Designing a nanobody against a Fischerella receiver domain

How can a binder grip a surface that mixes oily side chains, positive charges and exposed backbone? Nonpolar groups favor burial, while polar groups need partners to replace the water they lose. This site poses that problem on a response regulator receiver sensor signal transduction histidine kinase from Fischerella.

Target sequence: MSQESVSATKGNILIVDDQLDNLRVLSTILMDEGYQVCKALNGQMGLIACQTLAPDLILLDINMPDINGYEVCQRLKANWQTCSIPIIFLSVLDDVSDKVKGIKMDGADYITKPFQLEEVVVRVQNQYK

Starting nanobody: QVQLVESGGGLVQAGGSLRLSCAVSGRTFSDVDTGWFRQAPGKEREFVATIFGGSGNPLYADSVKGRFTISRDTAKNMVFLQMNSLKIEDTALYYCAVDTRRGWGSAGIAEDYDYWGQGTQVTVSS

A model of the two together, with the target as the first chain:
Amino acid sequence: MSQESVSATKGNILIVDDQLDNLRVLSTILMDEGYQVCKALNGQMGLIACQTLAPDLILLDINMPDINGYEVCQRLKANWQTCSIPIIFLSVLDDVSDKVKGIKMDGADYITKPFQLEEVVVRVQNQYK
Amino acid sequence: QVQLVESGGGLVQAGGSLRLSCAVSGRTFSDVDTGWFRQAPGKEREFVATIFGGSGNPLYADSVKGRFTISRDTAKNMVFLQMNSLKIEDTALYYCAVDTRRGWGSAGIAEDYDYWGQGTQVTVSS
């Protein structure tokens, strides 16, 4: 019973996005690649889950109605327990300004919507090696 | 199939305590996320607490943090919700739910839970 929950993982990833379809697509892709995935449907739950579960990597949507992704990132970076966890932003192609802010200010990477399997896999793999 | 039966609900005065139980039957399982949700009359179902199967770590909604404690007995396939310092706004039908789809967890997303109990009523009076 417990063997598969521990021995199979490449890493522990938290996905924070306010759209359930995005969470399902990303979790399917990453679980198929051997990662363990936790999903949070808003920024507040993402912050709580991050502190509770201590993920290796966070995929973080920018446009969320409760707390936008930049603010979530700022709060995570200000917390000693979570500040070292890498963040990949989830962004739409039409918002070049948001991608530049995410990359230049925090040194983080991004994944564009709609999600492509190859981009998701490569971007996530790069964070682990 | 998996069946969930909640118990322990009832009428209690504000400031009081109740302990809810959720018995899981149909098959023995571990390493699954088990959670409590509630629905007050005229409101949407809301997350209360979950315990992650892999880690055993609890996750709580802000409205109950510090007052409610989720725990489990995996040998008996039971999950408990200890509710202290109850408030009138805690009045609701409380549901036990499990997520049997393997993964690291789901932070309070009701749509990820695939088996649900019938609910147990908690009524808090002034």
């Amino acid at each position: 019973m417990s063997q598969e929950s521990v021995s199979a993982t490449k890493g522990n990833i938290l996905i924070v996005d306010d759209q359930l379809d995005n969470l399902r697509v990303l979790s399917t892709i990453l679980m198929d690649e051997g990662y363990q995935v936790c999903k949070a449907l808003n920024g507040q739950m993402g912050l709580i889950a991050c502190q509770t579960l201590a993920p290796d990597l966070i995929l973080l949507d920018i446009n969320m109605p409760d707390i936008n992704g930049y603010e979530v990132c700022q709060r995570l970076k200000a917390n000693w327990q979570t500040c070292s966890i890498p963040i990949i932003f989830l962004s739409v192609l039409d918002d070049v300004s948001d991608k530049v802010k995410g990359i230049k200010m925090d040194g983080a990477d991004y994944i564009t919507k709609p999600f492509q399997l190859e981009e998701v896999v490569v971007r996530v793999q790069n964070q682990y090696k | 199939q998996v069946q969930l039966v909640e118990s322990g609900g009832g009428l209690v005065q504000a400031g009081g305590s109740l302990r809810l139980s959720c018995a899981v039957s149909g098959r023995t399982f571990s390493d699954v996320d088990t959670g409590w949700f509630r629905q007050a009359p005229g409101k949407e179902r809301e997350f209360v607490a979950t315990i992650f199967g892999g880690s055993g770590n609890p996750l709580y909604a802000d409205s109950v943090k510090g007052r409610f404690t989720i725990s489990r007995d995996t040998a008996k396939n039971m999950v408990f919700l200890q509710m202290n310092s109850l408030k009138i706004e805690d009045t609701a039908l409380y549901y036990c739910a499990v997520d049997t789809r393997r993964g690291w967890g789901s932070a309070g997303i009701a749509e990820d839970y695939d088996y649900w109990g019938q609910g147990t009523q908690v009524t808090v009076s002034s």

The structures are computed, so every effect on binding is a prediction rather than a measurement. Numbering runs sequentially along each chain, without an antibody scheme. Replaced residues belong to the binder, and the residues they touch belong to the target. Each mutant is built from and compared with the best design so far, and its replacements are kept only where stated.

Problem: Leu59 in the binder's CDR2 loop rests against the target's helical Met45, Ile48 and Thr52. What does Leu59Met do?

Solution: Predicted binding is unchanged. Methionine covers Ile48, Ala49 and Thr52, apparently an even exchange of nonpolar contacts.

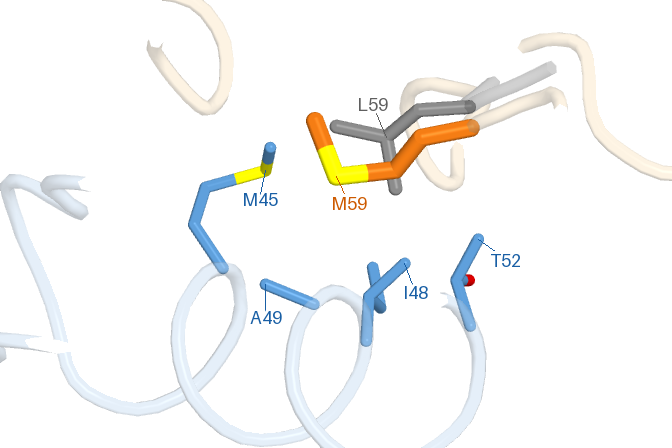
Leu59Met, with the old side chain gray, the new one orange, and target Met45, Ile48, Ala49 and Thr52 blue. Each close-up shows one of several predicted models, with close polar atoms joined by dashes; the description keeps to bonds found in a majority of the models.

Problem: Gly54 in CDR2 has no steady target contact. Does Gly54Phe matter?

Solution: Predicted binding stays about the same. The ring finds no lasting partner either.

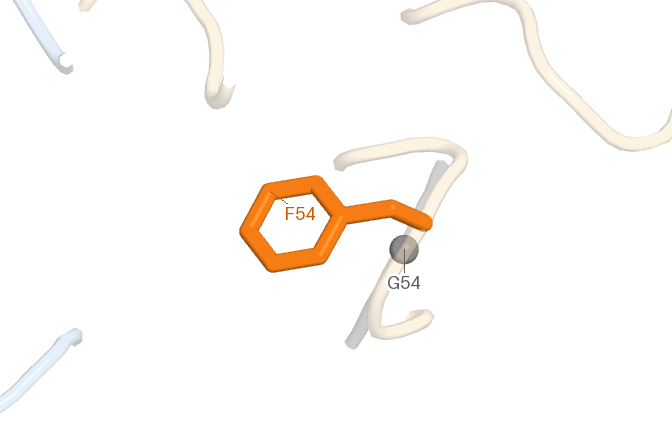
Gly54Phe, with no target residue close enough to draw.

Problem: In CDR3, Gly105 hydrogen-bonds backbone to backbone with Val37 and Lys39 of a target strand. Gly54 and Asp99 lack steady contacts. What follows from Gly54Phe + Asp99Asn + Gly105Leu?

Solution: Predicted binding is reduced. No reliable bound arrangement emerges, so contacts cannot explain the loss.

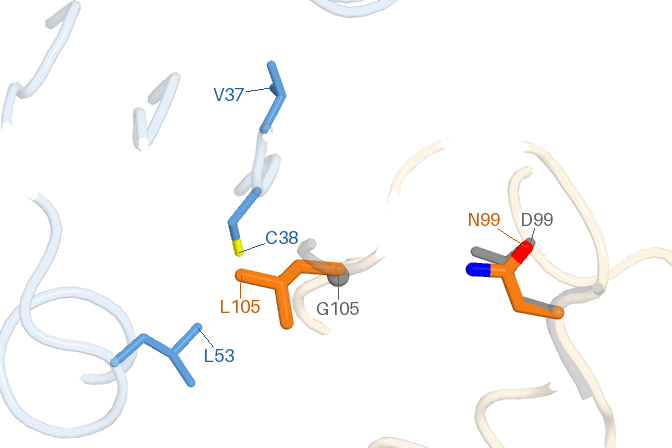
Gly105Leu + Asp99Asn with target Val37, Cys38 and Leu53.

Problem: Gly103 in CDR3 grazes Met31, Gln36 and Val37, while Leu59 lies on the helix and Gly54 is free. What about Gly54Phe + Leu59Met + Gly103Asp?

Solution: Predicted binding is improved, and all three are kept. Asp103 meets Met31 and forms a salt bridge with Lys39, while binder Asp112 gains one with target Arg24. The other replacements are neutral singly, which suggests charge pairing as the cause, although Gly103Asp is not tested alone.

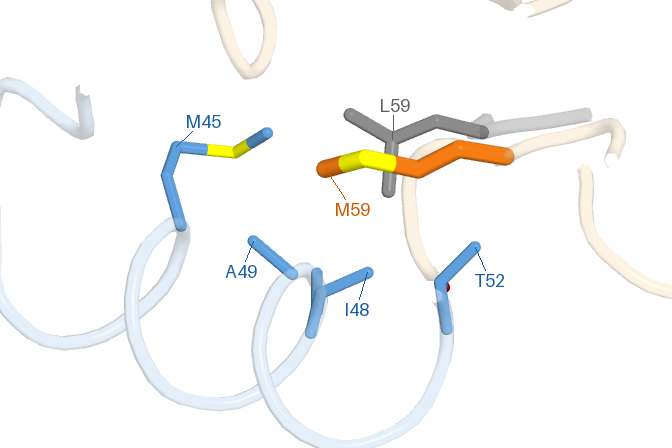
Leu59Met with target Met45, Ile48, Ala49 and Thr52.

Problem: Gly105 pairs with the strand, Ile109 contacts Lys39, Ala40 and Leu41, and Glu111 touches Leu20 and makes a backbone hydrogen bond with Arg24. How does Gly105Arg + Ile109Leu + Glu111Ala fare?

Solution: Predicted binding falls sharply, with no dependable pose. Adding positive charge and removing negative charge near target Arg24 and Lys39 may contribute.

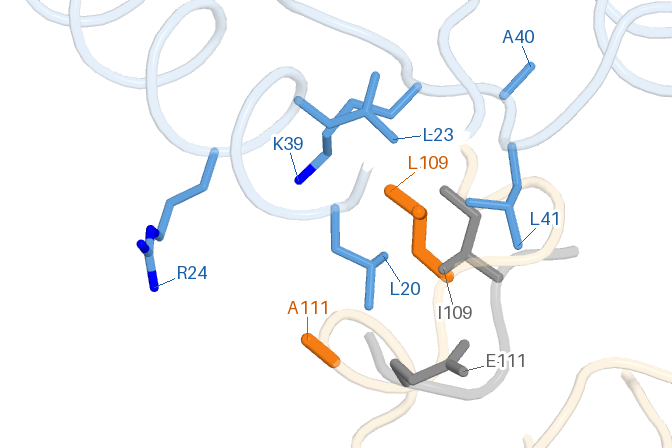
Ile109Leu + Glu111Ala with target Leu20, Arg24, Lys39 and Leu41.

Problem: Pro58 in CDR2 only brushes Thr52. What does Pro58His change?

Solution: Predicted binding is essentially unchanged. Histidine also just brushes Thr52, suggesting a peripheral position.

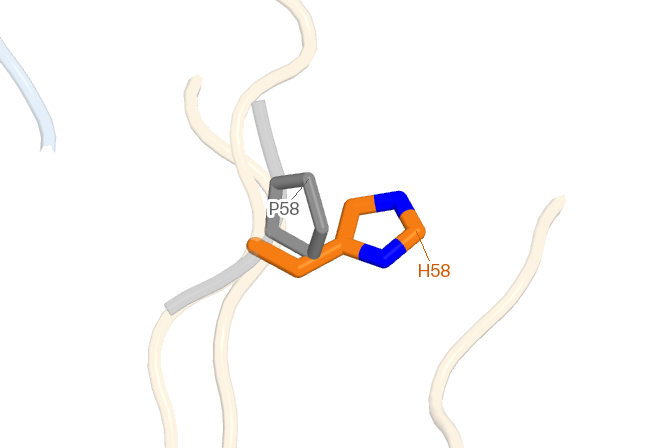
Pro58His, with no target residue near enough to draw.

Problem: Ala107 in CDR3 sits against Ala40 and bonds to the backbone of Lys39. What happens with Ala107Asp?

Solution: It is predicted to impair binding severely. The binder cannot be placed with confidence, perhaps because this snug spot cannot accommodate a larger, charged group.

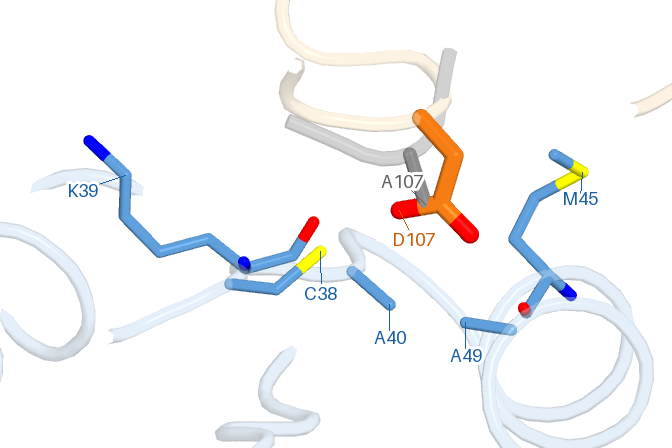
Ala107Asp with target Cys38, Lys39, Ala40, Met45 and Ala49.

Problem: Ser55 in CDR2 lightly touches Leu53, and Ser106 in CDR3 skims Cys38 and Lys39. What does Ser55Leu + Ser106Tyr do?

Solution: Predicted binding is greatly reduced, and the pose is uncertain. Crowding is plausible, but either replacement could be responsible.

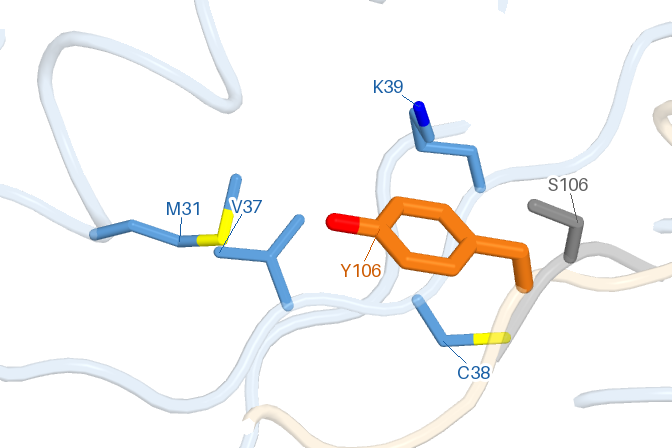
Ser106Tyr with target Met31, Val37, Cys38 and Lys39.

Problem: Asn57 in CDR2 hydrogen-bonds to the backbone of Thr52. How does Asn57Thr compare?

Solution: It is predicted to improve binding and is carried forward. Threonine only grazes Thr52, but binder Met59 shifts from target Met45 to Thr52, and binder Asp62 reaches Ile48. Better seating on the helix may outweigh the lost bond.

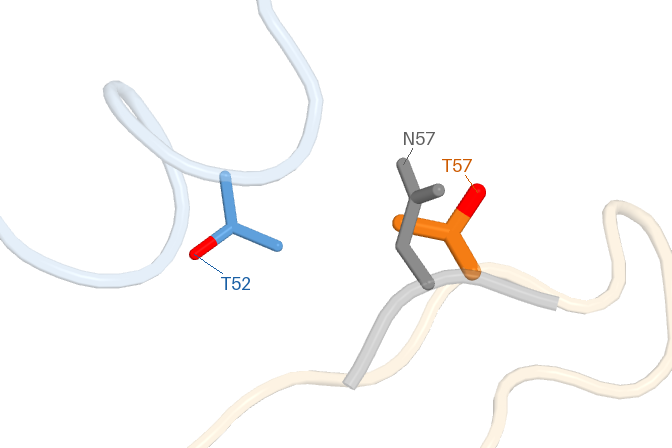
Asn57Thr with target Thr52.

Problem: In the best design so far, Asp103 leans on Met31. What is the effect of Asp103Val?

Solution: Predicted binding is reduced. Valine scarcely reaches Gln36, and binder Asp112 loses its salt bridge with Arg24. An acid seems better suited to this positively charged neighborhood.

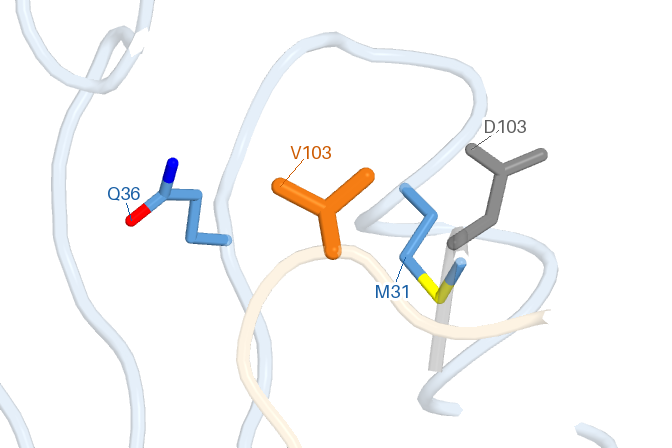
Asp103Val with target Met31 and Gln36.

Problem: Met59 covers Ile48, Ala49 and Thr52. What comes of Met59His?

Solution: Predicted binding drops steeply, leaving no trustworthy pose. This patch accepts leucine and methionine, so it probably prefers a pliable nonpolar chain to a polar ring.

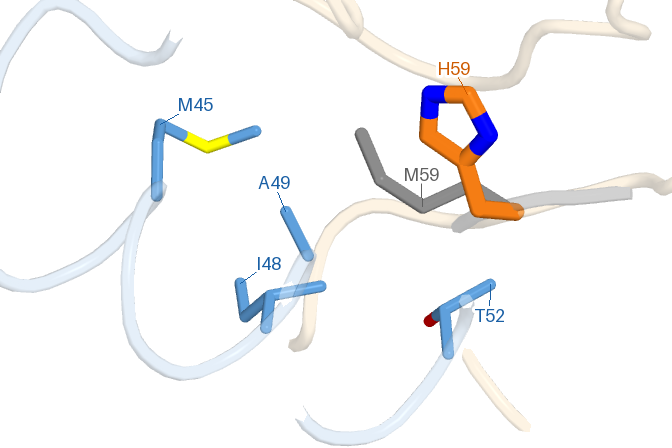
Met59His laid onto the earlier design's pose, with target Met45, Ile48, Ala49 and Thr52.

Problem: In CDR3, Thr100 has no steady partner, and Ile109 lies against Lys39, Ala40 and Leu41. What about Thr100Asp + Ile109Leu?

Solution: The pair is predicted to impair binding. Leu109 trades Ala40 for Leu20, and Asp100 finds no partner. Either the altered branching or the unpaired charge could be the cost.

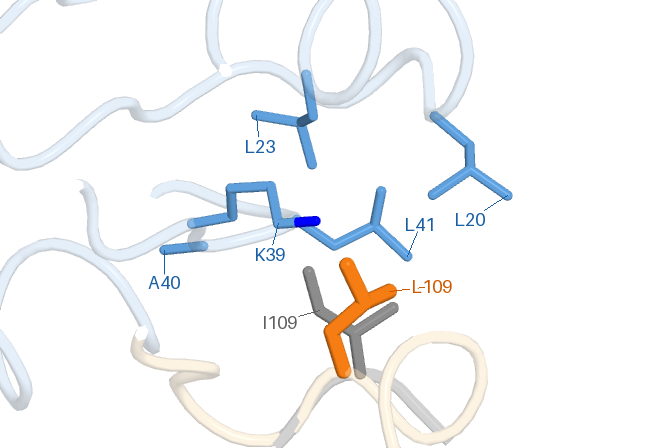
Ile109Leu with target Leu20, Leu23, Lys39, Ala40 and Leu41.

Problem: Phe52 in CDR2 contacts Cys38 and Leu53, while Gly105 pairs with the strand. How does Phe52Tyr + Gly105Asp fare?

Solution: Predicted binding is much reduced. Tyr52 retains only Leu53, while Asp105 keeps the backbone bonds and touches Cys38. Binder Asp112 loses Arg24. Either new polar group may be costly on this nonpolar patch.

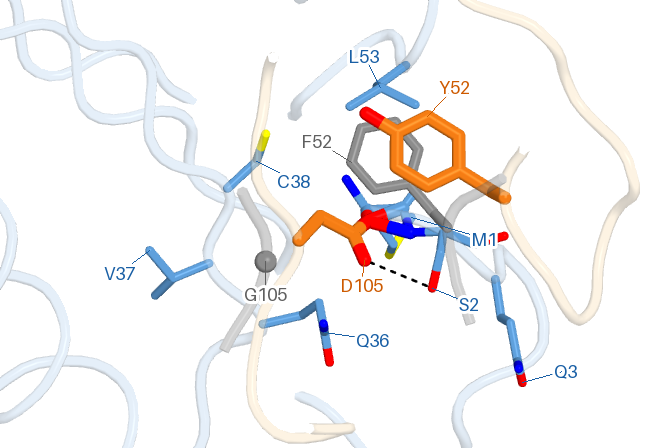
Gly105Asp + Phe52Tyr with target Gln36, Val37, Cys38 and Leu53.

Problem: Trp104 in CDR3 contacts a broad patch in the starting design, including Ile13, Cys38 and Leu53, but now only skims Val37. What does Trp104Gly do?

Solution: Predicted binding is improved, and glycine stays. It lightly touches Ser27, Met31, Val37 and Lys39, while neighboring Asp103 leaves Met31 and gains backbone hydrogen bonds with Ser27 and Lys39. Removing an underused ring probably lets the loop settle closer.

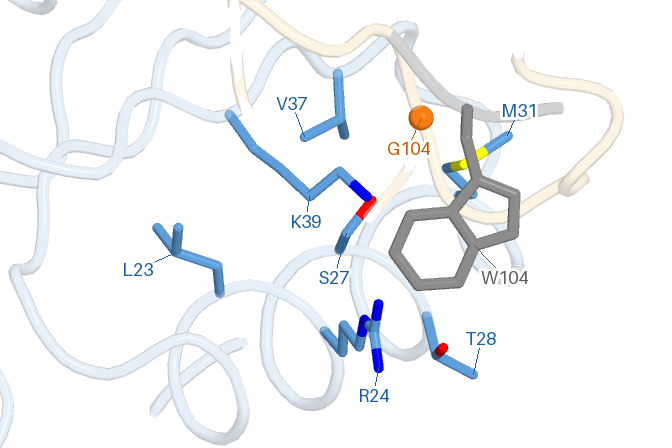
Trp104Gly with target Ser27, Met31, Val37 and Lys39.

Problem: Asp103 now forms salt bridges with Arg24 and Lys39, Phe52 touches Cys38 and Leu53, and Gly105 holds the strand. What follows from Phe52Tyr + Asp103Ser + Gly105Leu?

Solution: A large loss of binding is predicted. Ser103 keeps only a backbone bond with Lys39, Tyr52 loses Cys38, and binder Asp112 loses Arg24. Leu105 preserves the strand pairing and meets Gln36 and Cys38. Lost charge pairing and the tyrosine hydroxyl are both plausible causes.

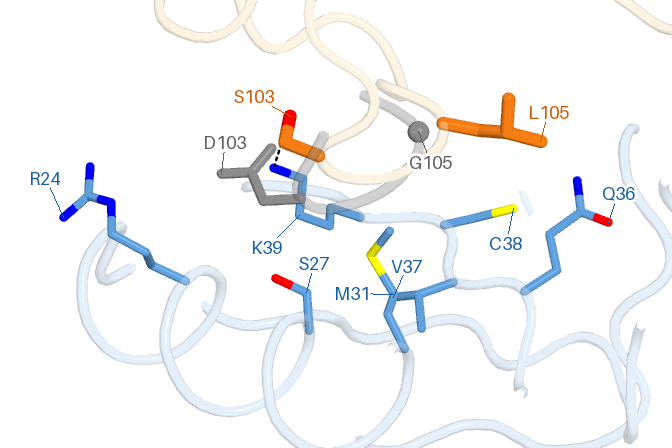
Asp103Ser + Gly105Leu with target Arg24, Ser27, Gln36, Cys38 and Lys39.

Problem: Phe54 now rests on Gln36. Does Phe54Tyr make a difference?

Solution: Predicted binding holds level. Tyrosine makes the same contact, its hydroxyl apparently adding little.

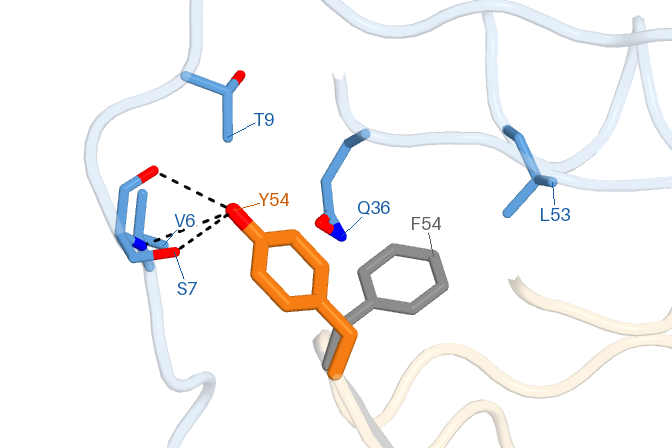
Phe54Tyr with target Val6, Ser7, Thr9, Gln36 and Leu53.

Problem: Arg101 in CDR3 sits near the like charges of Arg24 and Lys39. What happens with Arg101Trp?

Solution: Predicted binding is reduced. Tryptophan touches Gln36 and removes the apparent repulsion, so the contacts do not explain the result.

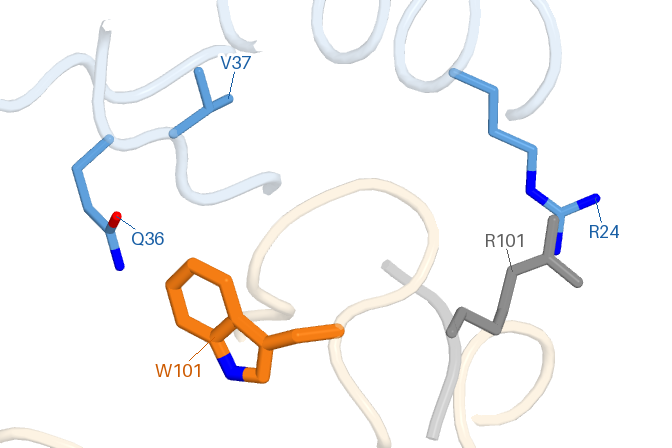
Arg101Trp with target Arg24, Gln36 and Val37.

Problem: Asp99 still lacks a steady contact, and Gly105 still bonds to Val37 and Lys39. What does Asp99Asn + Gly105Leu do here?

Solution: The pair is predicted to improve binding and is kept. Leu105 retains the backbone bonds and takes over Cys38 from binder Phe52, while Asn99 remains unpartnered. Neither earns the credit alone. Both appear in the earlier, unfavorable mutant with Gly54Phe, so context seems to matter, perhaps because losing Trp104 makes room for leucine.

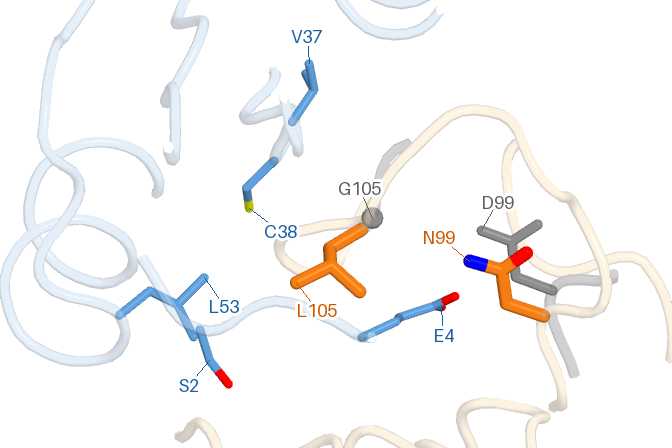
Gly105Leu + Asp99Asn with target Val37, Cys38 and Leu53.

The overall best design carries Gly54Phe + Asn57Thr + Leu59Met + Asp99Asn + Gly103Asp + Trp104Gly + Gly105Leu. Its predicted binding is far better than the starting nanobody's, and its interface is modelled with confidence.

Final sequence: QVQLVESGGGLVQAGGSLRLSCAVSGRTFSDVDTGWFRQAPGKEREFVATIFGFSGTPMYADSVKGRFTISRDTAKNMVFLQMNSLKIEDTALYYCAVNTRRDGLSAGIAEDYDYWGQGTQVTVSS

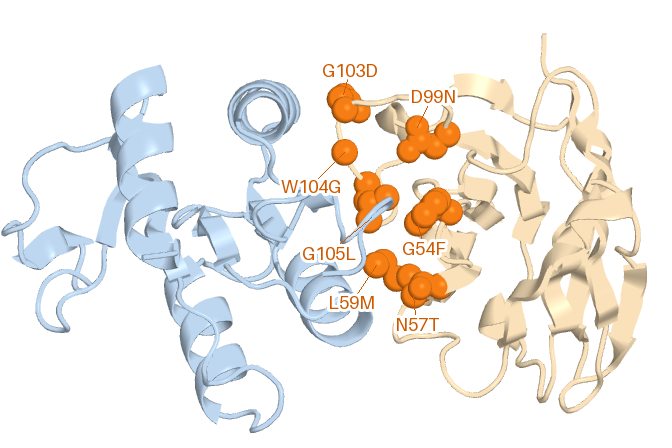
The final complex, with the target pale blue, the binder pale orange, and side chains that differ from the start as orange spheres.

What does this target want? The predictions favor a CDR3 whose backbone at 105 and 107 pairs with target Val37 and Lys39, with small Ala107 and branched Ile109 alongside. They favor binder acids at 103 and 112 facing target Arg24 and Lys39, glycine at 104 and, in that setting, Leu105 together with Asn99. Along the target helix from Met45 to Leu53, they favor nonpolar cover from binder Phe47, Phe52 and methionine or leucine at 59, with Thr57 at the edge.

Binder positions 54 and 58 tolerate the replacements tried. The predictions argue against aspartate at 107, histidine at 59, tryptophan at 101 and removing the acid at 103. Charge at 105, Tyr52, Leu109 and bulk at 55 and 106 also look unfavorable, though they appear only in combined mutants.